The target is a DUF5678 domain-containing protein from Brachyspira, or possibly one domain of it. The binding site spans an N-terminal helix, a second helical stretch and a neighbouring strand, mixing hydrophobic and charged side chains. The binder is a nanobody, and both chains are numbered sequentially, not by an antibody scheme. All structures and effects on binding here are computational predictions, not measurements.

Target sequence: MNEPTLEEVQKEIDKNYDFFLKELPNIINLYNNKYALLKNAEIIDYFDTMDDAIKYAKIRFEDGLYSIQKVNETPVSLGYIGSFLNA

Starting nanobody: QVQLVESGGGLVQAGGSLRLSCAASRSTFIIYYVGWYRQAPGKQRELVADIWSDGSTTYADSVKGRFTIARDNAKNTAYLQMNSLKPEDTAVYYCNAYVEGRGVPQLWGQGTQVTVSS

Computed backbone of the complex, before any changes:
């Protein structure tokens, strides 16, 4: 099987999450409650449901390296809590 | 760590039935998608059946009418009921799921062998 390792998946999730947090103030009012698909520290597109995001990603990205984040009023503490994630 | 665990495989005579289960190792995760895939020796892995969080399903043409996928969200478990089994159904069966967690991790099980004898 050509599936990515759990380590590769986790690294992709982590870098996409960091980018997502930086962008959240810019996108929250426009895409509130949508699902953002992220790859390579970029937002690819937004979807109305989790299923739509997964469906698109499975078709477009065969390497399995991407992540999905719901766009909502995030814990402001997570942006500040970058140190918690490293602790 | 969250892991997917397949169970229910084994040896069965043609015409028989098996029920495969796919469960997440931790009970707190929501499963958004579960797909069953199979791979016979020397062949590419193929989708057998999947089920989405809205309950919609897809089946490979080769299993339609014989296999049924279902989920039990309370147990975080998906099932593949396999009826009227044929020798050509012999394969390792893998579950693939997208689960609740940061980034919606995609997980694969390690596989369970299904062998259908004539």
């Amino acid at each position: 099987m050509n599936e990515p390792t759990l380590e590769e998946v986790q690294k992709e999730i982590d870098k996409n999450y960091d980018f997502f947090l930086k962008e959240l103030p810019n996108i929250i009012n426009l895409y509130n409650n949508k699902y953002a698909l992220l790859k390579n520290a970029e937002i690819i597109d937004y979807f109305d449901t989790m299923d739509d995001a997964i469906k698109y990603a499975k078709i477009r990205f065969e390497d399995g390296l991407y992540s999905i984040q719901k766009v909502n009023e995030t814990p402001v503490s997570l942006g500040y809590i970058g140190s918690f994630l490293n602790a | 760590q969250v892991q997917l665990v397949e169970s229910g495989g084994g040896l069965v005579q043609a015409g028989g039935s098996l029920r495969l289960s796919c469960a997440a190792s931790r009970s707190t995760f929501i499963i958004y998608y579960v797909g069953w895939y199979r791979q016979a020796p020397g062949k590419q892995r193929e989708l057998v059946a999947d089920i989405w969080s809205d309950g919609s399903t897809t089946y490979a043409d080769s299993v339609k009418g014989r296999f049924t996928i279902a989920r039990d969200n309370a147990k975080n478990t998906a099932y593949l009921q396999m009826n009227s089994l044929k020798p050509e159904d012999t394969a390792v069966y893998y579950c693939n799921a997208y689960v609740e967690g940061r980034g919606v991790p995609q997980l694969w099980g390690q596989g369970t062998q299904v062998t259908v004898s004539s």

Each step makes substitutions in the parent, the best design so far, which is initially the starting nanobody.

Is the binder predicted to bind better with W52D+Y98F+E100L+G103A? No, far worse, and it has no reliable placement on the target. In the parent, Trp52 of CDR2 lies against target Asp51, Ile54 and Lys55. Aspartate removes that broad ring and brings a negative charge near target Asp51, a plausible cost. In CDR3, Phe98 lacks the hydroxyl that bonds to target Tyr66, Ala103 alters a glycine whose backbone pairs with target Ile68, and Glu100 has no steady contact to lose.

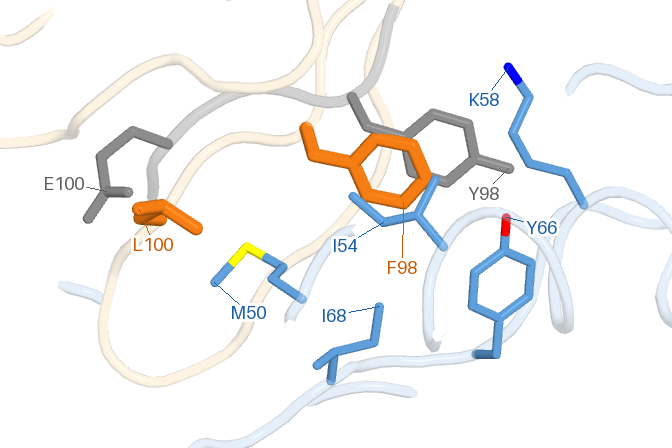
Y98F and E100L near target Ile54, Lys58 and Tyr66, with old side chains gray, new ones orange and target residues blue. Only one of the repeated predictions is pictured each time, with dashes for its possible hydrogen bonds; only those that persist from model to model count as bonds in the text.

Would Y32R+W52N help or hurt the modelled interaction? It hurts badly, leaving the binding mode uncertain. The parent's Tyr32, in CDR1, rests on target Met50, close to the patch under Trp52. Swapping both rings for polar side chains probably leaves this helix poorly covered.

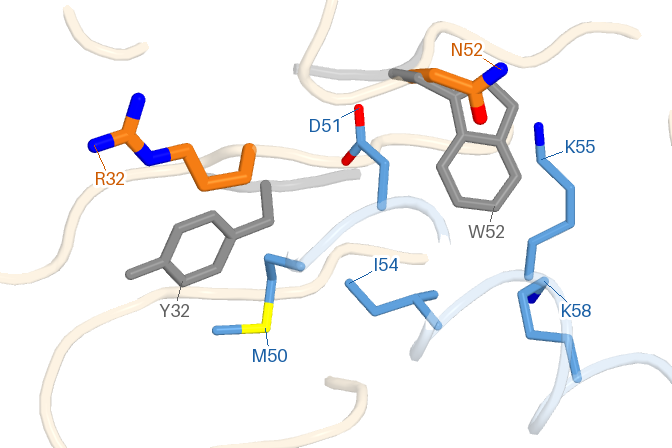
Y32R and W52N, laid onto the parent's pose, near target Met50, Asp51, Ile54 and Lys55.

Does S53R+Y98H+V104L+P105L make the binder stick better in the prediction? No, much worse, with no dependable pose. The parent's Ser53 hydrogen-bonds to target Asp51, and arginine, despite its complementary charge, may be too long to do the same. In CDR3, Tyr98 covers target Ile54, Lys58 and Tyr66, Val104 meets target Met50 and Ile68, and Pro105 touches target Ile13. With all these changed together, the cause cannot be singled out.

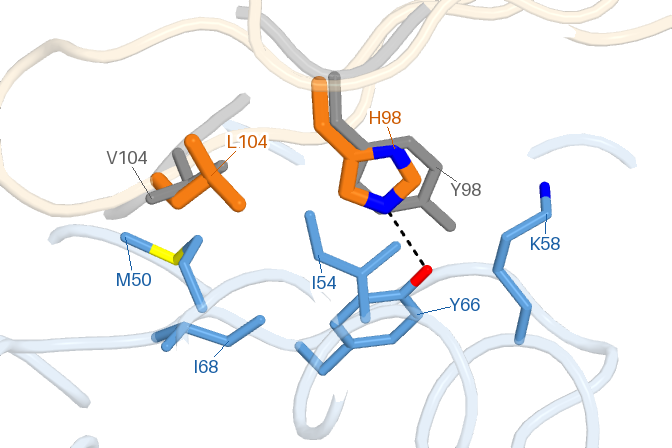
Y98H and V104L near target Met50, Ile54, Tyr66 and Ile68.

Is predicted binding diminished in the Y33L+V104I+P105R+Q106K variant? Yes, greatly, and no convincing complex forms. Leucine removes the CDR1 ring that lies along target Lys58, while isoleucine enlarges the snugly placed Val104. Arg105 would bring a charge to hydrophobic target Ile13, and Lys106 another near target Lys58, both likely mismatches.

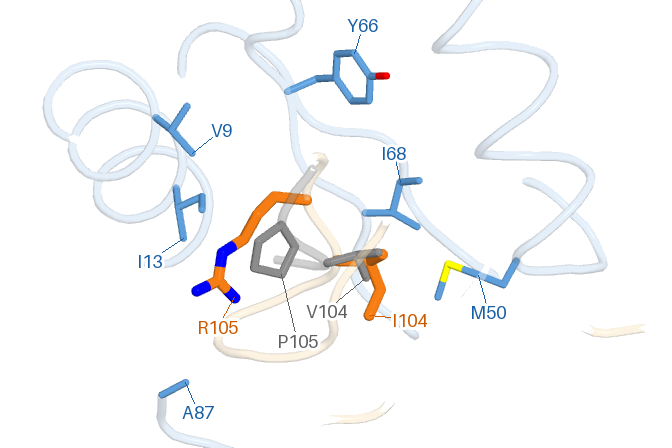
V104I and P105R near target Val9, Ile13, Met50 and Ile68.

Is Y32V+W52D+Y98H+G103A expected to retain, exceed or fall short of the parent's binding? It falls far short, again without a trustworthy pose. The binder's aromatic residues over target Met50, Ile54 and Lys58 shrink together, and Asp52 again approaches target Asp51. Lost coverage is a reasonable explanation, though the methyl added at 103 could also contribute.

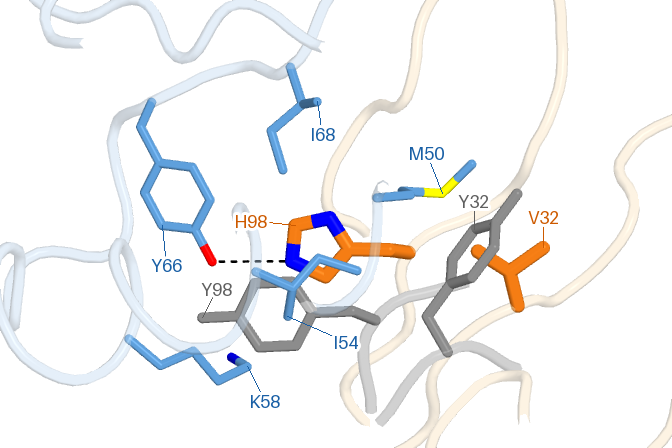
Y32V and Y98H near target Met50, Ile54, Lys58 and Tyr66.

Does the binder engage the target better with S53T+Y98H? Yes, predicted binding improves, and this variant becomes the parent. Thr53 preserves serine's hydrogen bonding to target Asp51 and adds packing against it, presumably through its extra methyl. His98 still contacts target Ile54 and hydrogen-bonds to target Tyr66, but no longer covers target Lys58. That lysine trades a hydrogen bond from binder Tyr37 for one from Gln106, and binder Pro105 loosens from target Ile13. Either substitution could supply the gain, and His98 alone evidently does not account for the earlier losses.

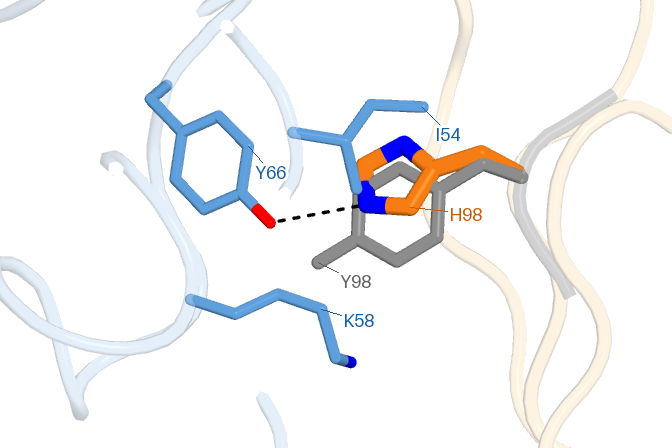
Y98H beside target Ile54, Lys58 and Tyr66.

Would Y33E+H98W help or hurt? It is predicted to hurt severely, and the binder's position becomes unresolved. The parent's Tyr33 lies across target Ile54 and Lys58. Glutamate might pair with the lysine but cannot supply the same flat surface, and tryptophan may overcrowd the space beside target Tyr66.

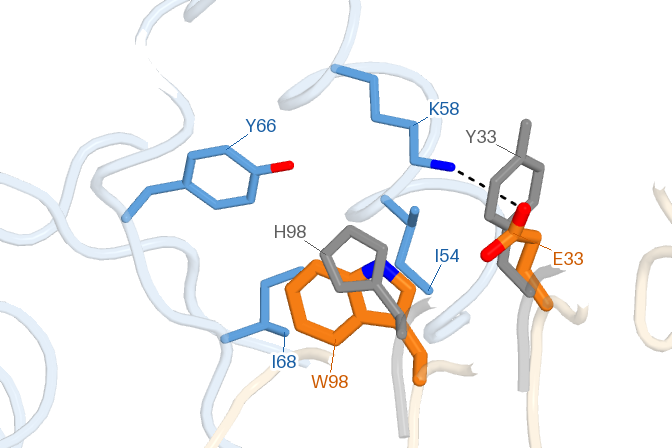
Y33E and H98W near target Ile54, Lys58, Tyr66 and Ile68.

Does Y33H+T53S+G103A+Q106H give a tighter modelled complex? No, a far weaker one with no settled pose. His33 offers a smaller ring to target Ile54 and Lys58, and Ser53 gives up the methyl near target Asp51. In CDR3, the substitutions disturb Gln106, which hydrogen-bonds to target Lys58 and Tyr66, and Gly103, which pairs with target Ile68. Several modest losses may be adding up.

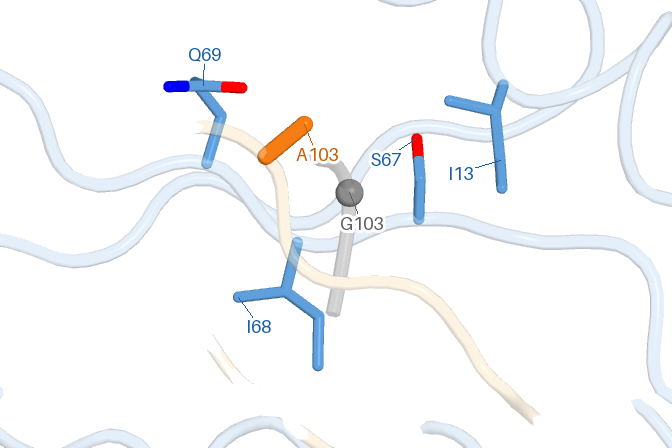
G103A near target Ile13, Ser67, Ile68 and Gln69.

Is binding expected to be diminished by W52N+P105F? No, it stays about the same, and the parent is kept. Asn52 touches target Asp51 but loses Ile54 and Lys55. Meanwhile Phe105 settles on target Val9 and Ile13, where proline only grazed the latter, and the backbone pairing with target Ile68 passes from binder Gly103 to Val104. The new hydrophobic contact may offset the lost one. In this setting, at least, Trp52 can be replaced.

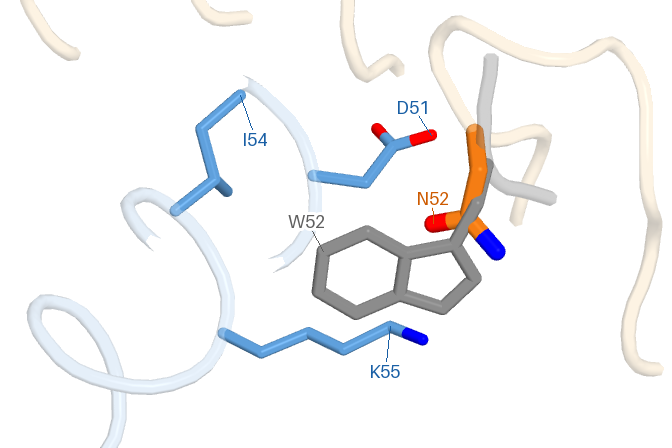
W52N beside target Asp51, Ile54 and Lys55.

Does R102M+G103V+P105G+L107V retain, exceed or fall short of the parent's predicted binding? It falls well short. Met102 keeps contact with target Tyr17 and reaches Ile81, but cannot make arginine's salt bridge to target Asp14. Val103 leans on target Ile13 and Tyr17 and forfeits the backbone bond to Ile68. Gly105 and Val107 offer almost nothing, and binder Gln106 lets go of target Lys58. The added hydrophobic contacts seem a poor exchange for these polar anchors.

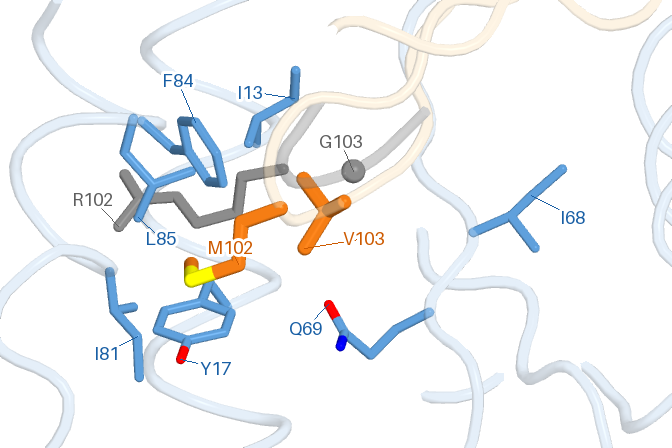
R102M and G103V near target Ile13, Tyr17, Ile68 and Ile81.

Is the binder predicted to do better with Y33W+D54H? No, far worse. Trp33 covers target Ile54 and Lys58 just as tyrosine does. His54, in CDR2, keeps the backbone bond to target Asp51, removes a like-charge pairing, and adds hydrogen bonding and packing there. These contacts look favorable and do not explain the result.

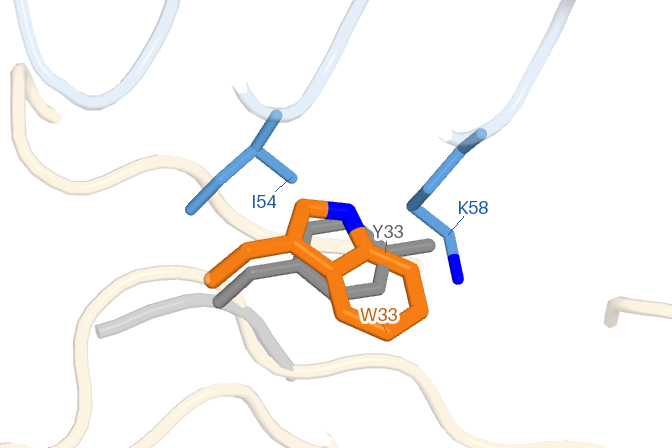
Y33W beside target Ile54 and Lys58.

Would R102I+G103I help or hurt the computed interaction? It hurts greatly, and no credible pose remains. Ile102 cannot form the salt bridge with target Asp14. Adjacent branched side chains may also keep CDR3 from adopting the shape that pairs with the backbone of target Ile68.

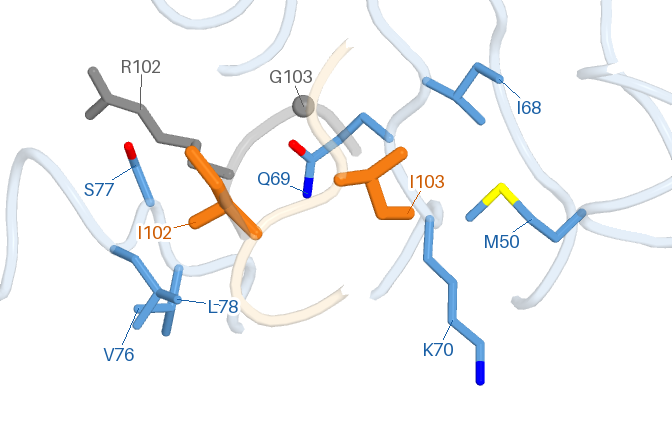
R102I and G103I near target Met50, Ile68 and Gln69.

Does W52A+G103A make the binder stick better? No, predicted binding is much worse. Ala52 only brushes target Asp51, abandoning Ile54 and Lys55, and binder Thr53 loses its packing too. Ala103 gives up the backbone bond to target Ile68, although binder Arg102 gains one to target Gln69. Unlike the W52N+P105F variant, this one has no new ring on the target's N-terminal helix, which may be why it fares worse.

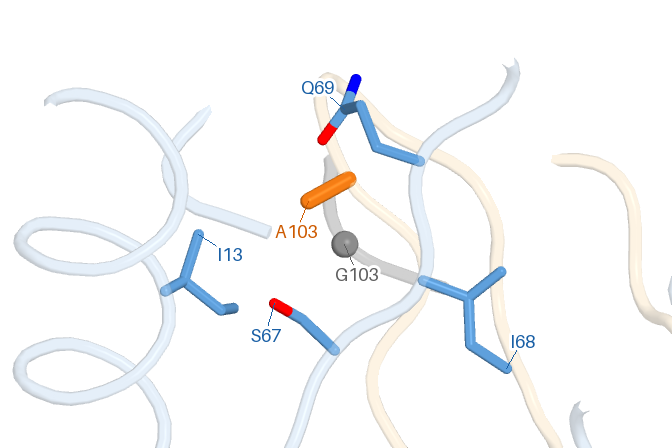
G103A beside target Ile13, Ser67, Ile68 and Gln69.

Is modelled binding diminished by T28D+Y33D+G103A+Q106A? Yes, sharply, and the pose is uncertain. The parent's Thr28, in CDR1, makes no lasting contact. More plausible causes are the loss of Tyr33 from target Ile54 and Lys58 and the loss of Gln106's hydrogen bonds to target Lys58 and Tyr66, with Ala103 altering the loop as well.

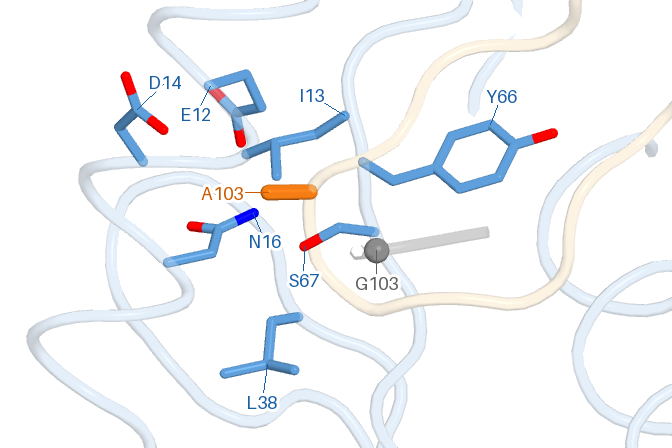
G103A, laid onto the parent's pose, near target Ile13, Asp14, Tyr66 and Ser67.

Is H98F+G103A+P105F+Q106P predicted to retain, exceed or fall short of the parent's binding? It exceeds it and becomes the new parent, with a shifted pose. Phe98 gives up the hydrogen bond to target Tyr66 but packs against Ile54, Lys58, Tyr66 and Ile68. Phe105 again covers target Val9 and Ile13, and Pro106 exchanges glutamine's hydrogen bonds for contact with target Gly64 and Tyr66. Binder Tyr37 recovers its bond to target Lys58, while Thr53 and Val104 lose some packing.

Ala103 makes only faint contact, but the backbones of binder Val104 and Arg102 now bond to target Ile68 and Gln69. Broader hydrophobic coverage with preserved strand pairing probably explains the gain, which belongs to the combination. Ala103, present in several weaker variants, is compatible with this arrangement.

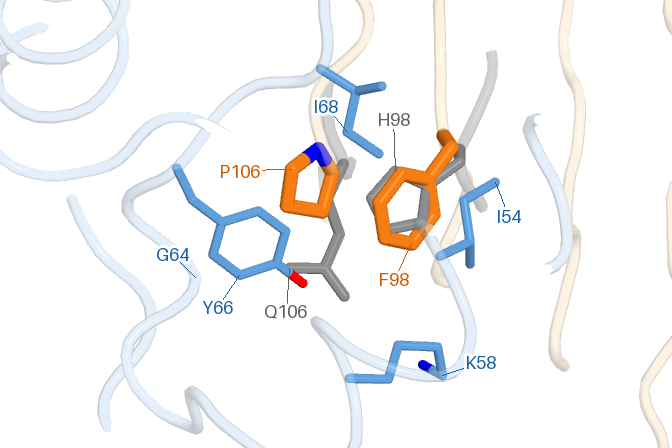
H98F and Q106P beside target Ile54, Lys58, Gly64, Tyr66 and Ile68.

Does the binder hold the target better with T53L+F98Y+G101P+R102E? No, it is predicted to be far worse. Leu53 keeps only its backbone bond to target Asp51. Tyr98 regains the hydrogen bond to target Tyr66 but loses Ile68, and Pro101 merely skims target Ser77 and Leu78. Glu102 leaves target Asp14 and Tyr17 for Ile81, as might be expected when a salt bridge turns into repulsion.

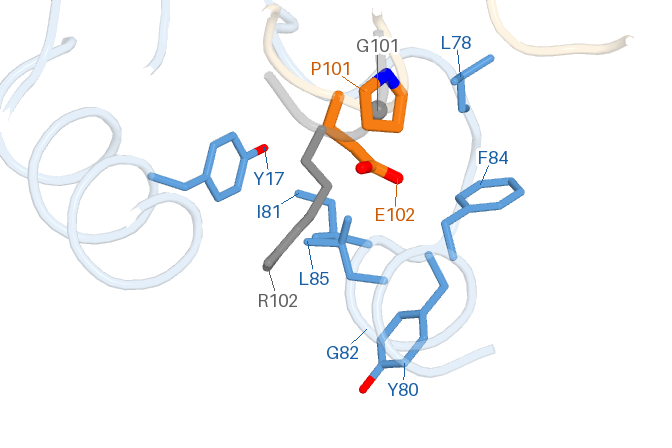
G101P and R102E near target Tyr17, Leu78 and Ile81.

The best design overall is therefore the one from the H98F+G103A+P105F+Q106P step. It differs from the start by S53T+Y98F+G103A+P105F+Q106P, is predicted to bind far better, and has a confidently modelled interface.

Its sequence is: QVQLVESGGGLVQAGGSLRLSCAASRSTFIIYYVGWYRQAPGKQRELVADIWTDGSTTYADSVKGRFTIARDNAKNTAYLQMNSLKPEDTAVYYCNAFVEGRAVFPLWGQGTQVTVSS

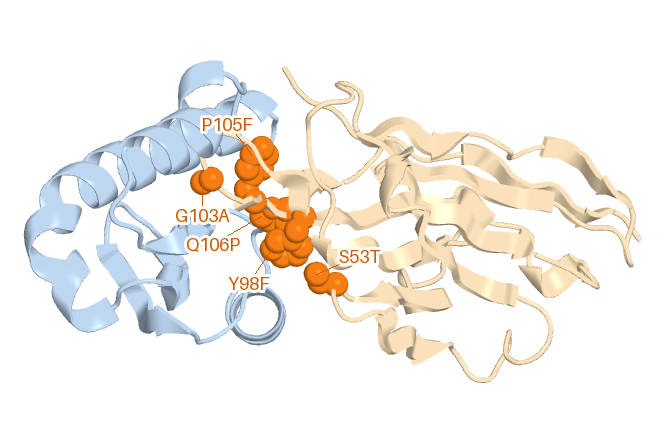
The whole final complex, with the target pale blue, the binder pale orange and side chains that differ from the start as orange spheres.

The predictions favor a binder that covers this target's hydrophobic patches with rings: Phe98 over target Ile54, Lys58, Tyr66 and Ile68, Phe105 over target Val9 and Ile13, and Tyr32, Tyr33 and Trp52 along the helix running from target Met50 to Lys58. Binder Pro106 fits against target Gly64 and Tyr66. The favored polar anchors are Arg102 for target Asp14, a small hydroxyl side chain at 53 for target Asp51, framework Arg45 for target Glu3, and Tyr37 and Asn96 for target Lys58. CDR3 does best with glycine or alanine at 103 and its backbone paired with target Ile68.

The predictions disfavor variants that replace Tyr33 or Arg102, put long side chains at 53 or branched ones at 103, or shrink Trp52 without gaining contact elsewhere. Because substitutions always come in groups here, these preferences are inferences from combinations.